Side-chain swaps in a minibinder against a Hyphomicrobiales phosphoribosyltransferase

The starting design is a 92-residue minibinder that rests its strands and loops against loops and helices of its target, a phosphoribosyltransferase from Hyphomicrobiales. All structures and binding outcomes here are computed predictions, not laboratory measurements.

Target sequence: MADEQKLTRVDESCIGDHTTLNAGDECYFWREYTSGRDYRFGPGNDLISNLKKKPSKSSSGELRHKNRVITECSAFFSRAINPNWLNEATLVPIPPSKARNHPDFDDRVTRICRGIRPHPPLDVRELVVQTESLAAAHEAGCGPRPTVEDLLRVYQIDEAVAAPCPSKIAIFDDVLTAGVHYRAMQTILQRRFPAIKIVGFFVARRIFPNPFEAIDD

Starting design: MSNLVKLLSKFGSPAFIPREKGDLIVYGYEVRERFVKTFQQLESPKVKVLVEKLLGTEYFLAVIQVSKEYAKSEEFQRKLDEVYEKNKEVAQ

In silico complex, binder last:
């Protein structure tokens, strides 16, 4: 079980769930979220369930819980990441998939980043933007989920916030799934800043229910 | 990646690297509803297919369980090719 007060590095013991990552990637997570289970399954499921509440489909009470867990995530990263390291980094959230005027616009990852508090204030930049819907990028006979290549077609660097040049980059996302978004983010950022160190931070990594439970009985 | 992962990535996304238990190997794919039947076409006396809705998402988990020996067989490769050919135009 992951220590609830520490980040855990994705290593050979767990990287099999994250098919776009390899041994050279430096990615860290807090919780584990079991896909296909509800909020009662564990603390990771409870946290992610609240974090992902859709703005247009949630009650005010549900949105208060969402806001609470955003604050909890920020507080965790504030405690878990060395403050000198954070002060040298540029924090880059995964871009929202919806435009700001969409009823389901959700900047939760940017909000987590901006809530992280060492002194002086951290360098948080929405450095990567999504220029069109993933549906348009995905339609050309690819699999049922966007590929890294699909995301690279719609991701662009926002040059308005690219200066000053980052010293190192911390990519933030809520859930590390197969890792397609991280891989796309890391790729476009590494292309723009060739010598830069890039690491990933995640609120949770996704795991699947044990497929062998029925066999083991 | 195994050949199964490469052939079926058009209809689903691999959920994890293949997992082994005893003489069995288990593959997992995240699939949209329209592709569930494609994965179910793999079912046979030697291939067990389980499908479960992933709550809170638009995806299903398709789990494919076979013996390690059958997974390497030419019979299984022919079955994979058959399912691919029957369904390749659906993936548009």
């Amino acid at each position: 079980m992951a220590d609830e007060q520490k980040l855990t590095r994705v290593d050979e013991s767990c990287i099999g769930d994250h098919t776009t990552l390899n041994a050279g990637d430096e990615c860290y997570f807090w919780r584990e979220y079991t896909s296909g289970r509800d909020y009662r399954f564990g603390p990771g499921n409870d946290l992610i369930s609240n974090l992902k509440k859709k703005p247009s489909k949630s009650s005010s009470g549900e949105l208060r819980h969402k806001n609470r867990v955003i604050t909890e995530c920020s507080a965790f990263f504030s405690r878990a990441i060395n403050p000198n390291w954070l002060n040298e980094a540029t924090l880059v959230p995964i871009p929202p998939s919806k435009a700001r005027n969409h009823p389901d616009f959700d900047d939760r990852v940017t909000r987590i980043c901006r809530g992280i508090r060492p002194h002086p204030p951290l360098d948080v930049r929405e450095l990567v933007v999504q220029t069109e819907s993933l549906a348009a990028a995905h339609e050309a006979g690819c699999g049922p989920r966007p590929t890294v290549e699909d995301l690279l077609r719609v991701y662009q660097i926002d040059e308005a916030v690219a200066a000053p040049c980052p010293s190192k980059i911390a990519i933030f996302d809520d859930v590390l799934t197969a890792g397609v978004h991280y891989r796309a983010m890391q790729t476009i950022l590494q292309r723009r800043f060739p010598a830069i160190k890039i690491v990933g931070f995640f609120v949770a990594r996704r795991i699947f229910p044990n497929p062998f439970e029925a066999i083991d009985d | 990646m195994s050949n199964l992962v490469k052939l079926l990535s058009k209809f689903g996304s691999p959920a994890f690297i293949p997992r082994e238990k005893g003489d069995l190997i288990v593959y997992g794919y995240e699939v949209r509803e329209r592709f569930v039947k494609t994965f179910q076409q793999l079912e046979s006396p030697k291939v067990k297919v389980l499908v479960e809705k992933l709550l809170g998402t638009e995806y299903f988990l398709a789990v494919i369980q076979v013996s390690k020996e059958y997974a390497k067989s030419e019979e299984f490769q022919r079955k994979l090719d058959e399912v691919y050919e029957k369904n390749k135009e659906v993936a548009q």

The binder's Ala15, Phe16, Leu54 and Leu61 gather around Phe208 in a target loop, while its Lys21, Val26 and Gln65 meet a target helix bearing Pro211, Phe212 and Ile215. Salt bridges link binder Arg19 to target Asp17, binder Glu30 to target Arg145 and Arg206, and binder Glu52 to target Arg37. Each step makes swaps in the working design, meaning the best binder so far.

Step 1 is F16W+I17A+V26A. In a binder loop, Phe16 touches target Phe208 and Ile17 makes a backbone hydrogen bond with target Gly16; Val26, on strand 2, meets target Pro211 and Phe212. Following these swaps, the complex shows impaired predicted binding. No reliable pose emerges, so no single swap can be blamed, and the start remains the working design.

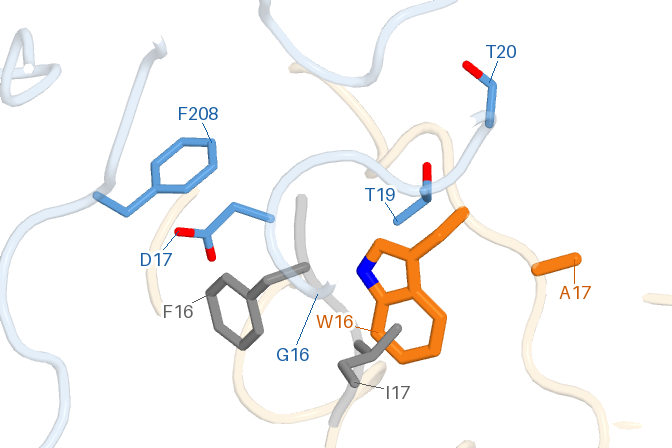
I17A and F16W overlaid on the earlier pose near target Gly16 and Phe208, with old side chains gray, new ones orange and target residues blue. In every panel, a dashed line is a polar contact in that particular model; the text goes by what most predictions agree on, which may be fewer bonds.

Step 2, E30L, replaces a strand 2 glutamate that pairs with target Arg145 and Arg206 and touches Phe208. Against the working design, predicted binding is equivalent. Leu30 keeps only Phe208, and the pose shifts, bringing binder Leu54 to target Gly36 and binder Leu61 to target Pro209. Such contacts may offset the lost salt bridges. The swap is not kept.

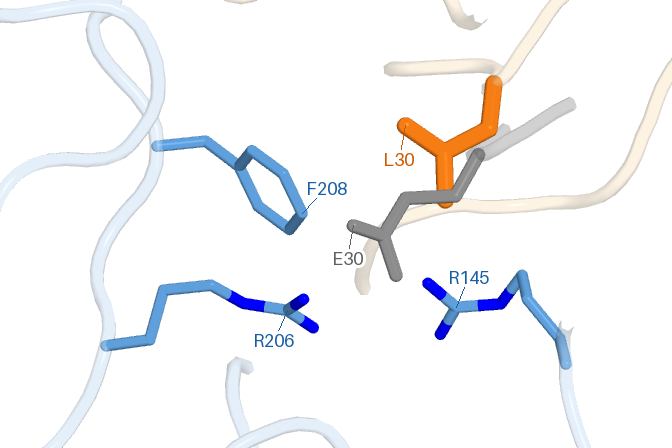
E30L beside target Arg145, Arg206 and Phe208.

Step 3, I17N+V26A+R32K, changes the binder residues lying against target Gly16, the Pro211 and Phe212 pair, and Pro144, respectively. Judged against the working design, the variant's modelled hold is looser. Its placement is too uncertain for contacts to explain why, and all three swaps are dropped.

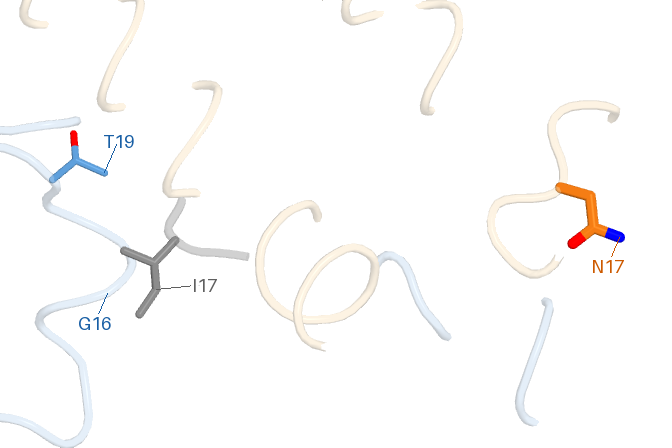
I17N overlaid on the earlier pose near target Gly16 and Thr19.

Step 4, A15R, replaces a small loop residue nestled against target Phe208. Following the swap, predicted binding is impaired. There is no dependable pose to inspect, but a long, charged side chain plausibly fits poorly where a methyl group meets the ring. Ala15 stays.

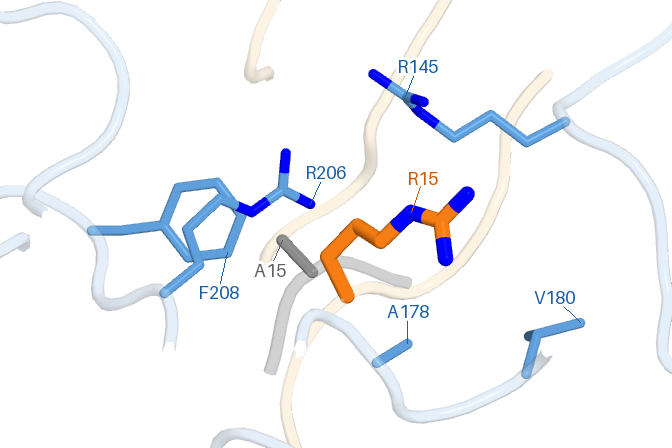
A15R among target Arg145, Ala178, Arg206 and Phe208.

Step 5, R32L, changes a loop arginine that leans on target Pro144. Versus the working design, computed binding is about the same. Leu32 only grazes target Gly143, which suggests that the proline contact contributes little. The binder keeps Arg32.

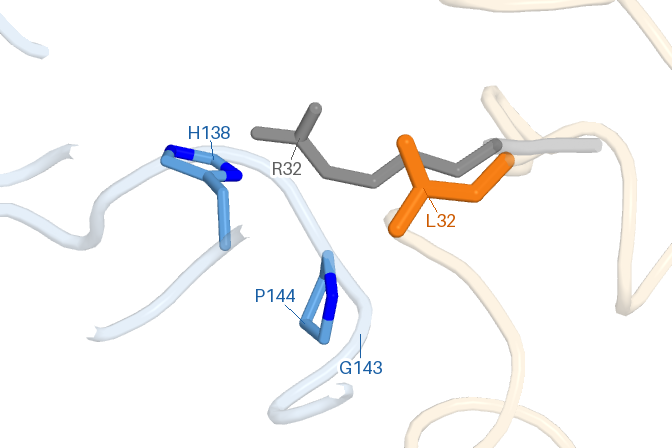
R32L near target His138, Gly143 and Pro144.

Step 6 is F16W alone, at the loop position touching target Phe208. Judged against the working design, the predicted hold is far firmer. Trp16 still lies against Phe208, while binder Ser13 gains a hydrogen bond to the backbone of target Arg145 and binder Leu54 reaches target Gly36. The broader indole ring probably fills the space better and may help seat the neighboring loops. This variant becomes the working design.

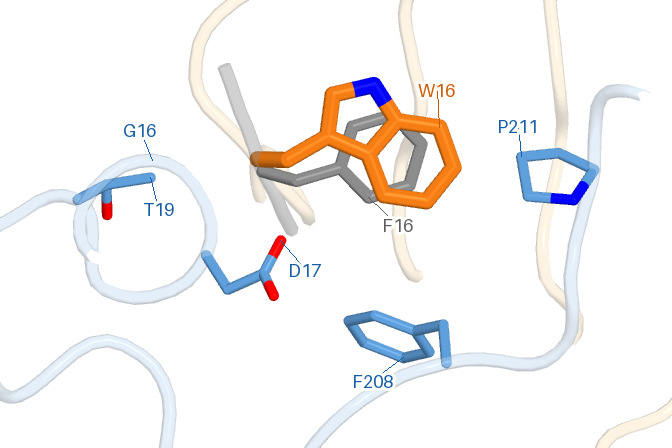
F16W with target Gly16, Asp17, Phe208 and Pro211.

Step 7, W16R, exchanges that tryptophan against target Phe208 for arginine. Following the swap, the complex shows greatly impaired predicted binding. Arg16 leaves Phe208 for target Gly16 and Asp17. Since phenylalanine and tryptophan both keep the ring contact, the position appears to need a broad aromatic face. Trp16 stays.

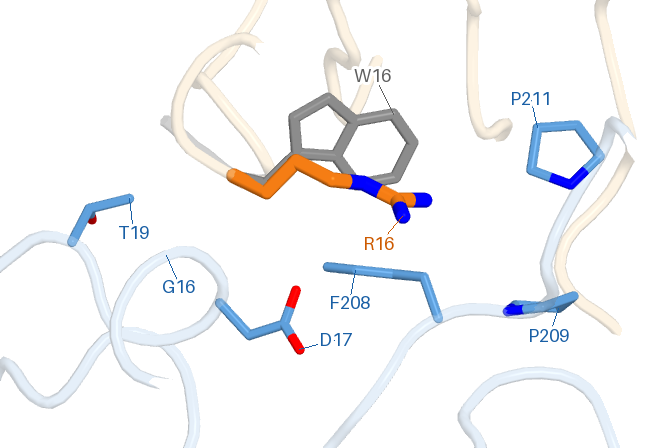
W16R with target Gly16, Asp17 and Phe208.

Step 8 is I17A+Q65F+V90L. Binder Ile17 bonds to target Gly16, Gln65 on strand 4 now only brushes target Ile215, and Val90 in helix 4 has no lasting target contact. Set against the working design, predicted binding is equivalent. Ala17 retains the hydrogen bond, which uses only backbone atoms, Phe65 meets target Pro211 and Ile215, and Leu90 stays off the interface. Binder Val63 loses target Pro211 as Val26 gains it, so contacts may simply be redistributed. The working design is unchanged.

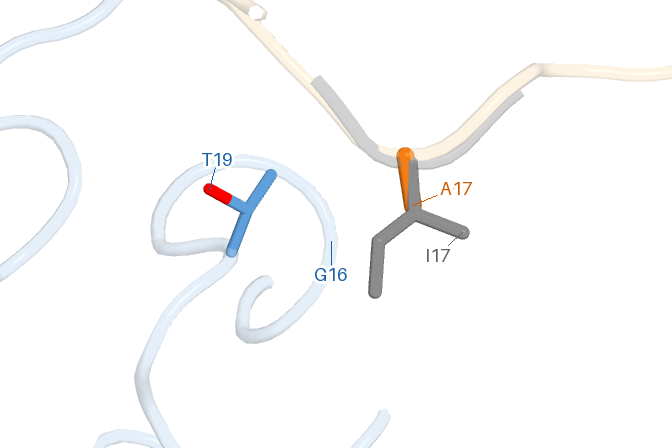
I17A beside target Gly16 and Thr19.

Step 9 is E30I+R34K+Y59F. Binder Glu30 bridges to target Arg145 and Arg206, Arg34 in helix 2 hydrogen-bonds to the backbone of target Cys142, and the loop residue Tyr59 rests on target Arg145. The variant's modelled hold is looser than the working design's. Ile30 touches target Pro144 and Phe208, Lys34 has no steady partner, and Phe59 moves to target Gly143 and Pro144. Binder Ser13 also loses its bond to Arg145. Releasing that arginine from several sides may be the cost, though no one swap is isolated. None is kept.

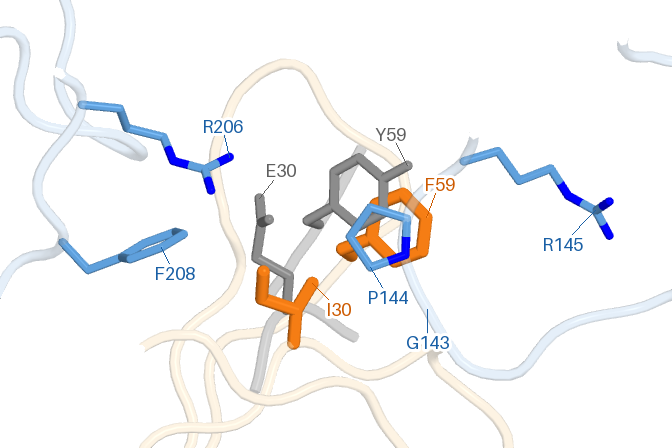
E30I and Y59F near target Pro144, Arg145, Arg206 and Phe208.

Step 10 is L55Y+Y59F+V63A. The binder's loop residues Leu55 and Tyr59 touch target Gly36 and Arg145, respectively, and Val63 on strand 4 touches target Pro211. Following these swaps, predicted binding is essentially unchanged. Each new residue keeps the old partner, with Tyr55 adding target Asp38 and Ala63 adding target Phe212, while binder Lys21 loses a salt bridge to target Asp216. Gains and losses may balance, and the Tyr59 hydroxyl seems dispensable in this setting. The swaps are set aside.

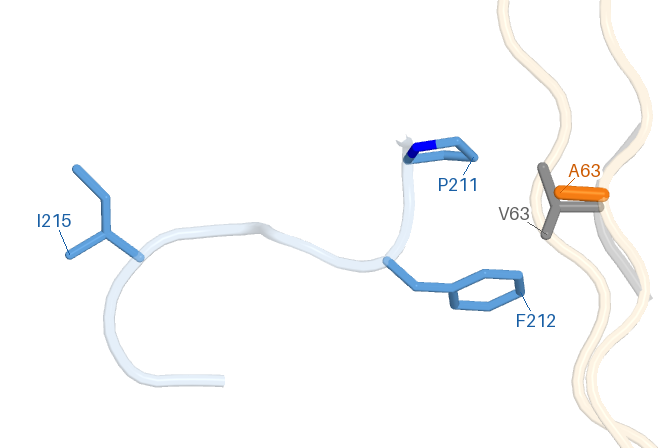
V63A facing target Pro211, Phe212 and Ile215.

Step 11 is V26A alone, trimming a valine that sits against target Phe212. Compared with the working design, predicted binding is far weaker. Ala26 touches both Pro211 and Phe212, and binder Arg19 and Gln65 also gain contacts with Pro211. However, binder Lys21, Leu54 and Leu55 lose target Asp216, Phe208 and Gly36, respectively. The binder may be settling toward the target helix at the expense of its loop contacts. The swap is not adopted.

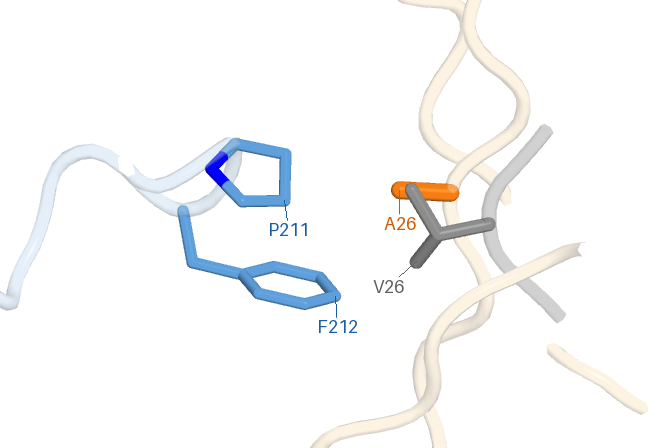
V26A facing target Pro211 and Phe212.

Step 12, V63H, replaces the strand 4 valine touching target Pro211. Judged against the working design, the computed hold is looser. His63 keeps Pro211 and reaches target Ile215, which binder Lys48 now touches too. The added contact may fail to repay the cost of drawing a polar ring out of water and onto a hydrophobic surface. Val63 stays.

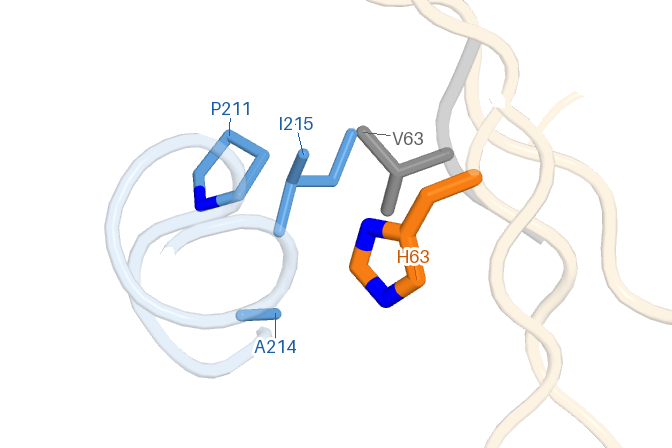
V63H near target Pro211, Ala214 and Ile215.

Step 13 is I17A+V26A+Q65F. Binder Ile17 bonds to target Gly16, Val26 rests on target Phe212, and Gln65 skims target Ile215. Following these swaps, the complex shows improved predicted binding, and all three enter the working design. Ala17 preserves the backbone bond, Ala26 meets target Pro211 and Phe212, and Phe65 spans those residues and Ile215. Binder Arg19 and Lys48 gain contacts on the same helix, while binder Glu30 leaves target Phe208 and Val63 eases away from Pro211.

V26A alone is very costly, and I17A+Q65F is neutral alongside V90L, so the swaps appear to depend on one another. A likely reading is that the smaller residue at position 26 lets Phe65 reach target Phe212, while the ring makes up for the missing valine.

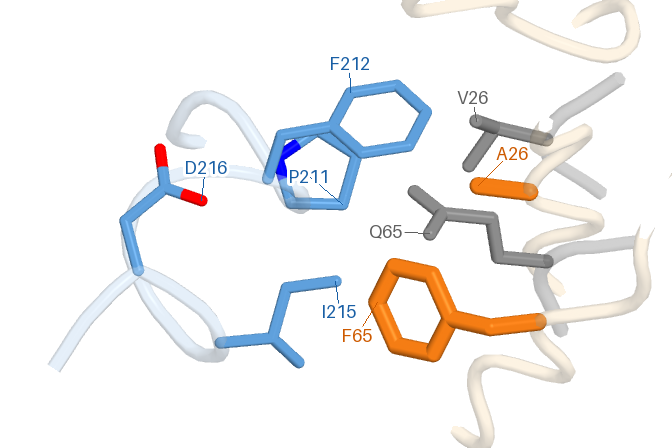
Q65F and V26A with target Pro211, Phe212 and Ile215.

Step 14 is S13A+A26G+V63E. The binder's loop residue Ser13 lies against target Arg145, Ala26 meets target Pro211 and Phe212, and Val63 just reaches Pro211. Versus the working design, predicted binding is far weaker. Ala13 keeps Arg145, but Gly26 only grazes Phe212 and Glu63 only grazes Pro211. Binder Leu54 and Leu55 lose target Phe208 and Gly36. Glycine may loosen the strand, and glutamate may suit the nonpolar helix poorly, but their effects cannot be separated. The swaps are dropped.

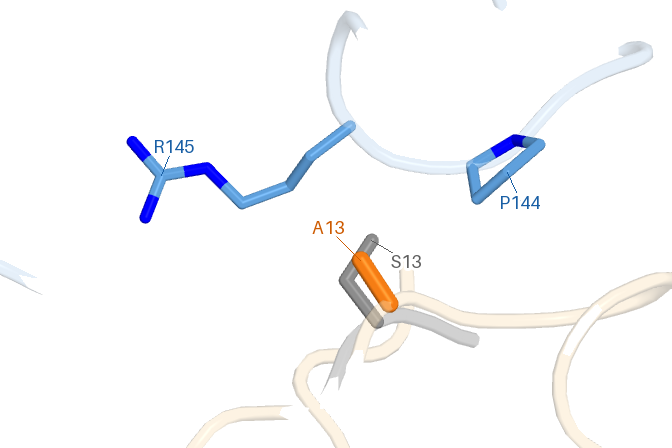
S13A beside target Pro144 and Arg145.

Step 15, S9N, changes a helix 1 serine with no stable target contact. The variant's predicted hold is neither firmer nor looser than the working design's. Asn9 makes only glancing contact with target Pro144, probably too peripheral to matter. Ser9 stays.

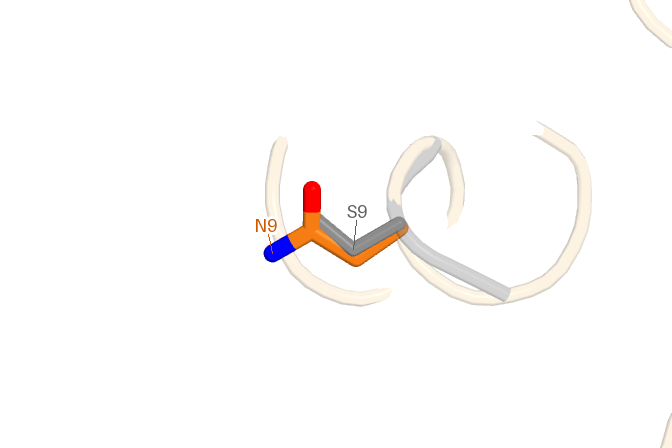
S9N, with no target residue close enough to be drawn.

Step 16, Y59W, enlarges the loop aromatic resting on target Arg145. Following the swap, predicted binding is severely impaired. No trustworthy pose is available to explain it. Since phenylalanine is tolerated here in one combination, the bulk of tryptophan is a possible cause. Tyr59 stays.

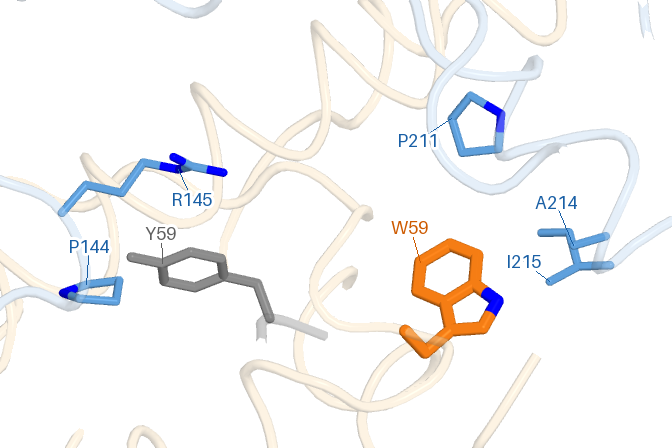
Y59W overlaid on the earlier pose, with target Pro144 and Arg145 among the residues drawn.

The best design overall comes from step 13. It carries F16W+I17A+V26A+Q65F and is predicted to bind far better than the start, with a confidently modelled interface.

Final design: MSNLVKLLSKFGSPAWAPREKGDLIAYGYEVRERFVKTFQQLESPKVKVLVEKLLGTEYFLAVIFVSKEYAKSEEFQRKLDEVYEKNKEVAQ

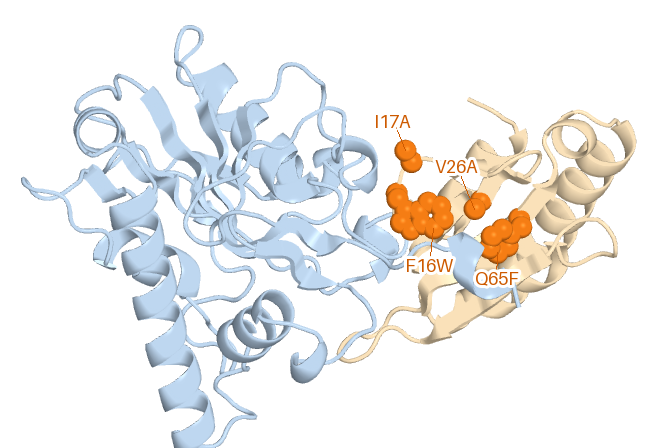
The whole final complex, with the target pale blue, the binder pale orange and the side chains that differ from the start as orange spheres.

The predictions favor a binder that covers two hydrophobic areas of this target. Around target Phe208, they favor tryptophan at binder position 16, supported by a small Ala15 and by Leu54 and Leu61. On target Pro211, Phe212 and Ile215, they favor binder Phe65 together with Ala26, a pairing tested alongside Ala17. Binder position 17 bonds to target Gly16 through its backbone, which either alanine or isoleucine allows.

Around these areas, the best design keeps Ser13, Glu30 and Tyr59 against target Arg145, along with salt bridges to target Asp17, Arg37 and Arg206, although leucine can stand in for Glu30 in the starting design. The predictions disfavor arginine at binder positions 15 and 16, histidine at 63, tryptophan at 59, and alanine at 26 without Phe65. With less certainty, because the swaps come in groups, they also argue against glycine at 26, glutamate at 63, and giving up several contacts with target Arg145 at once.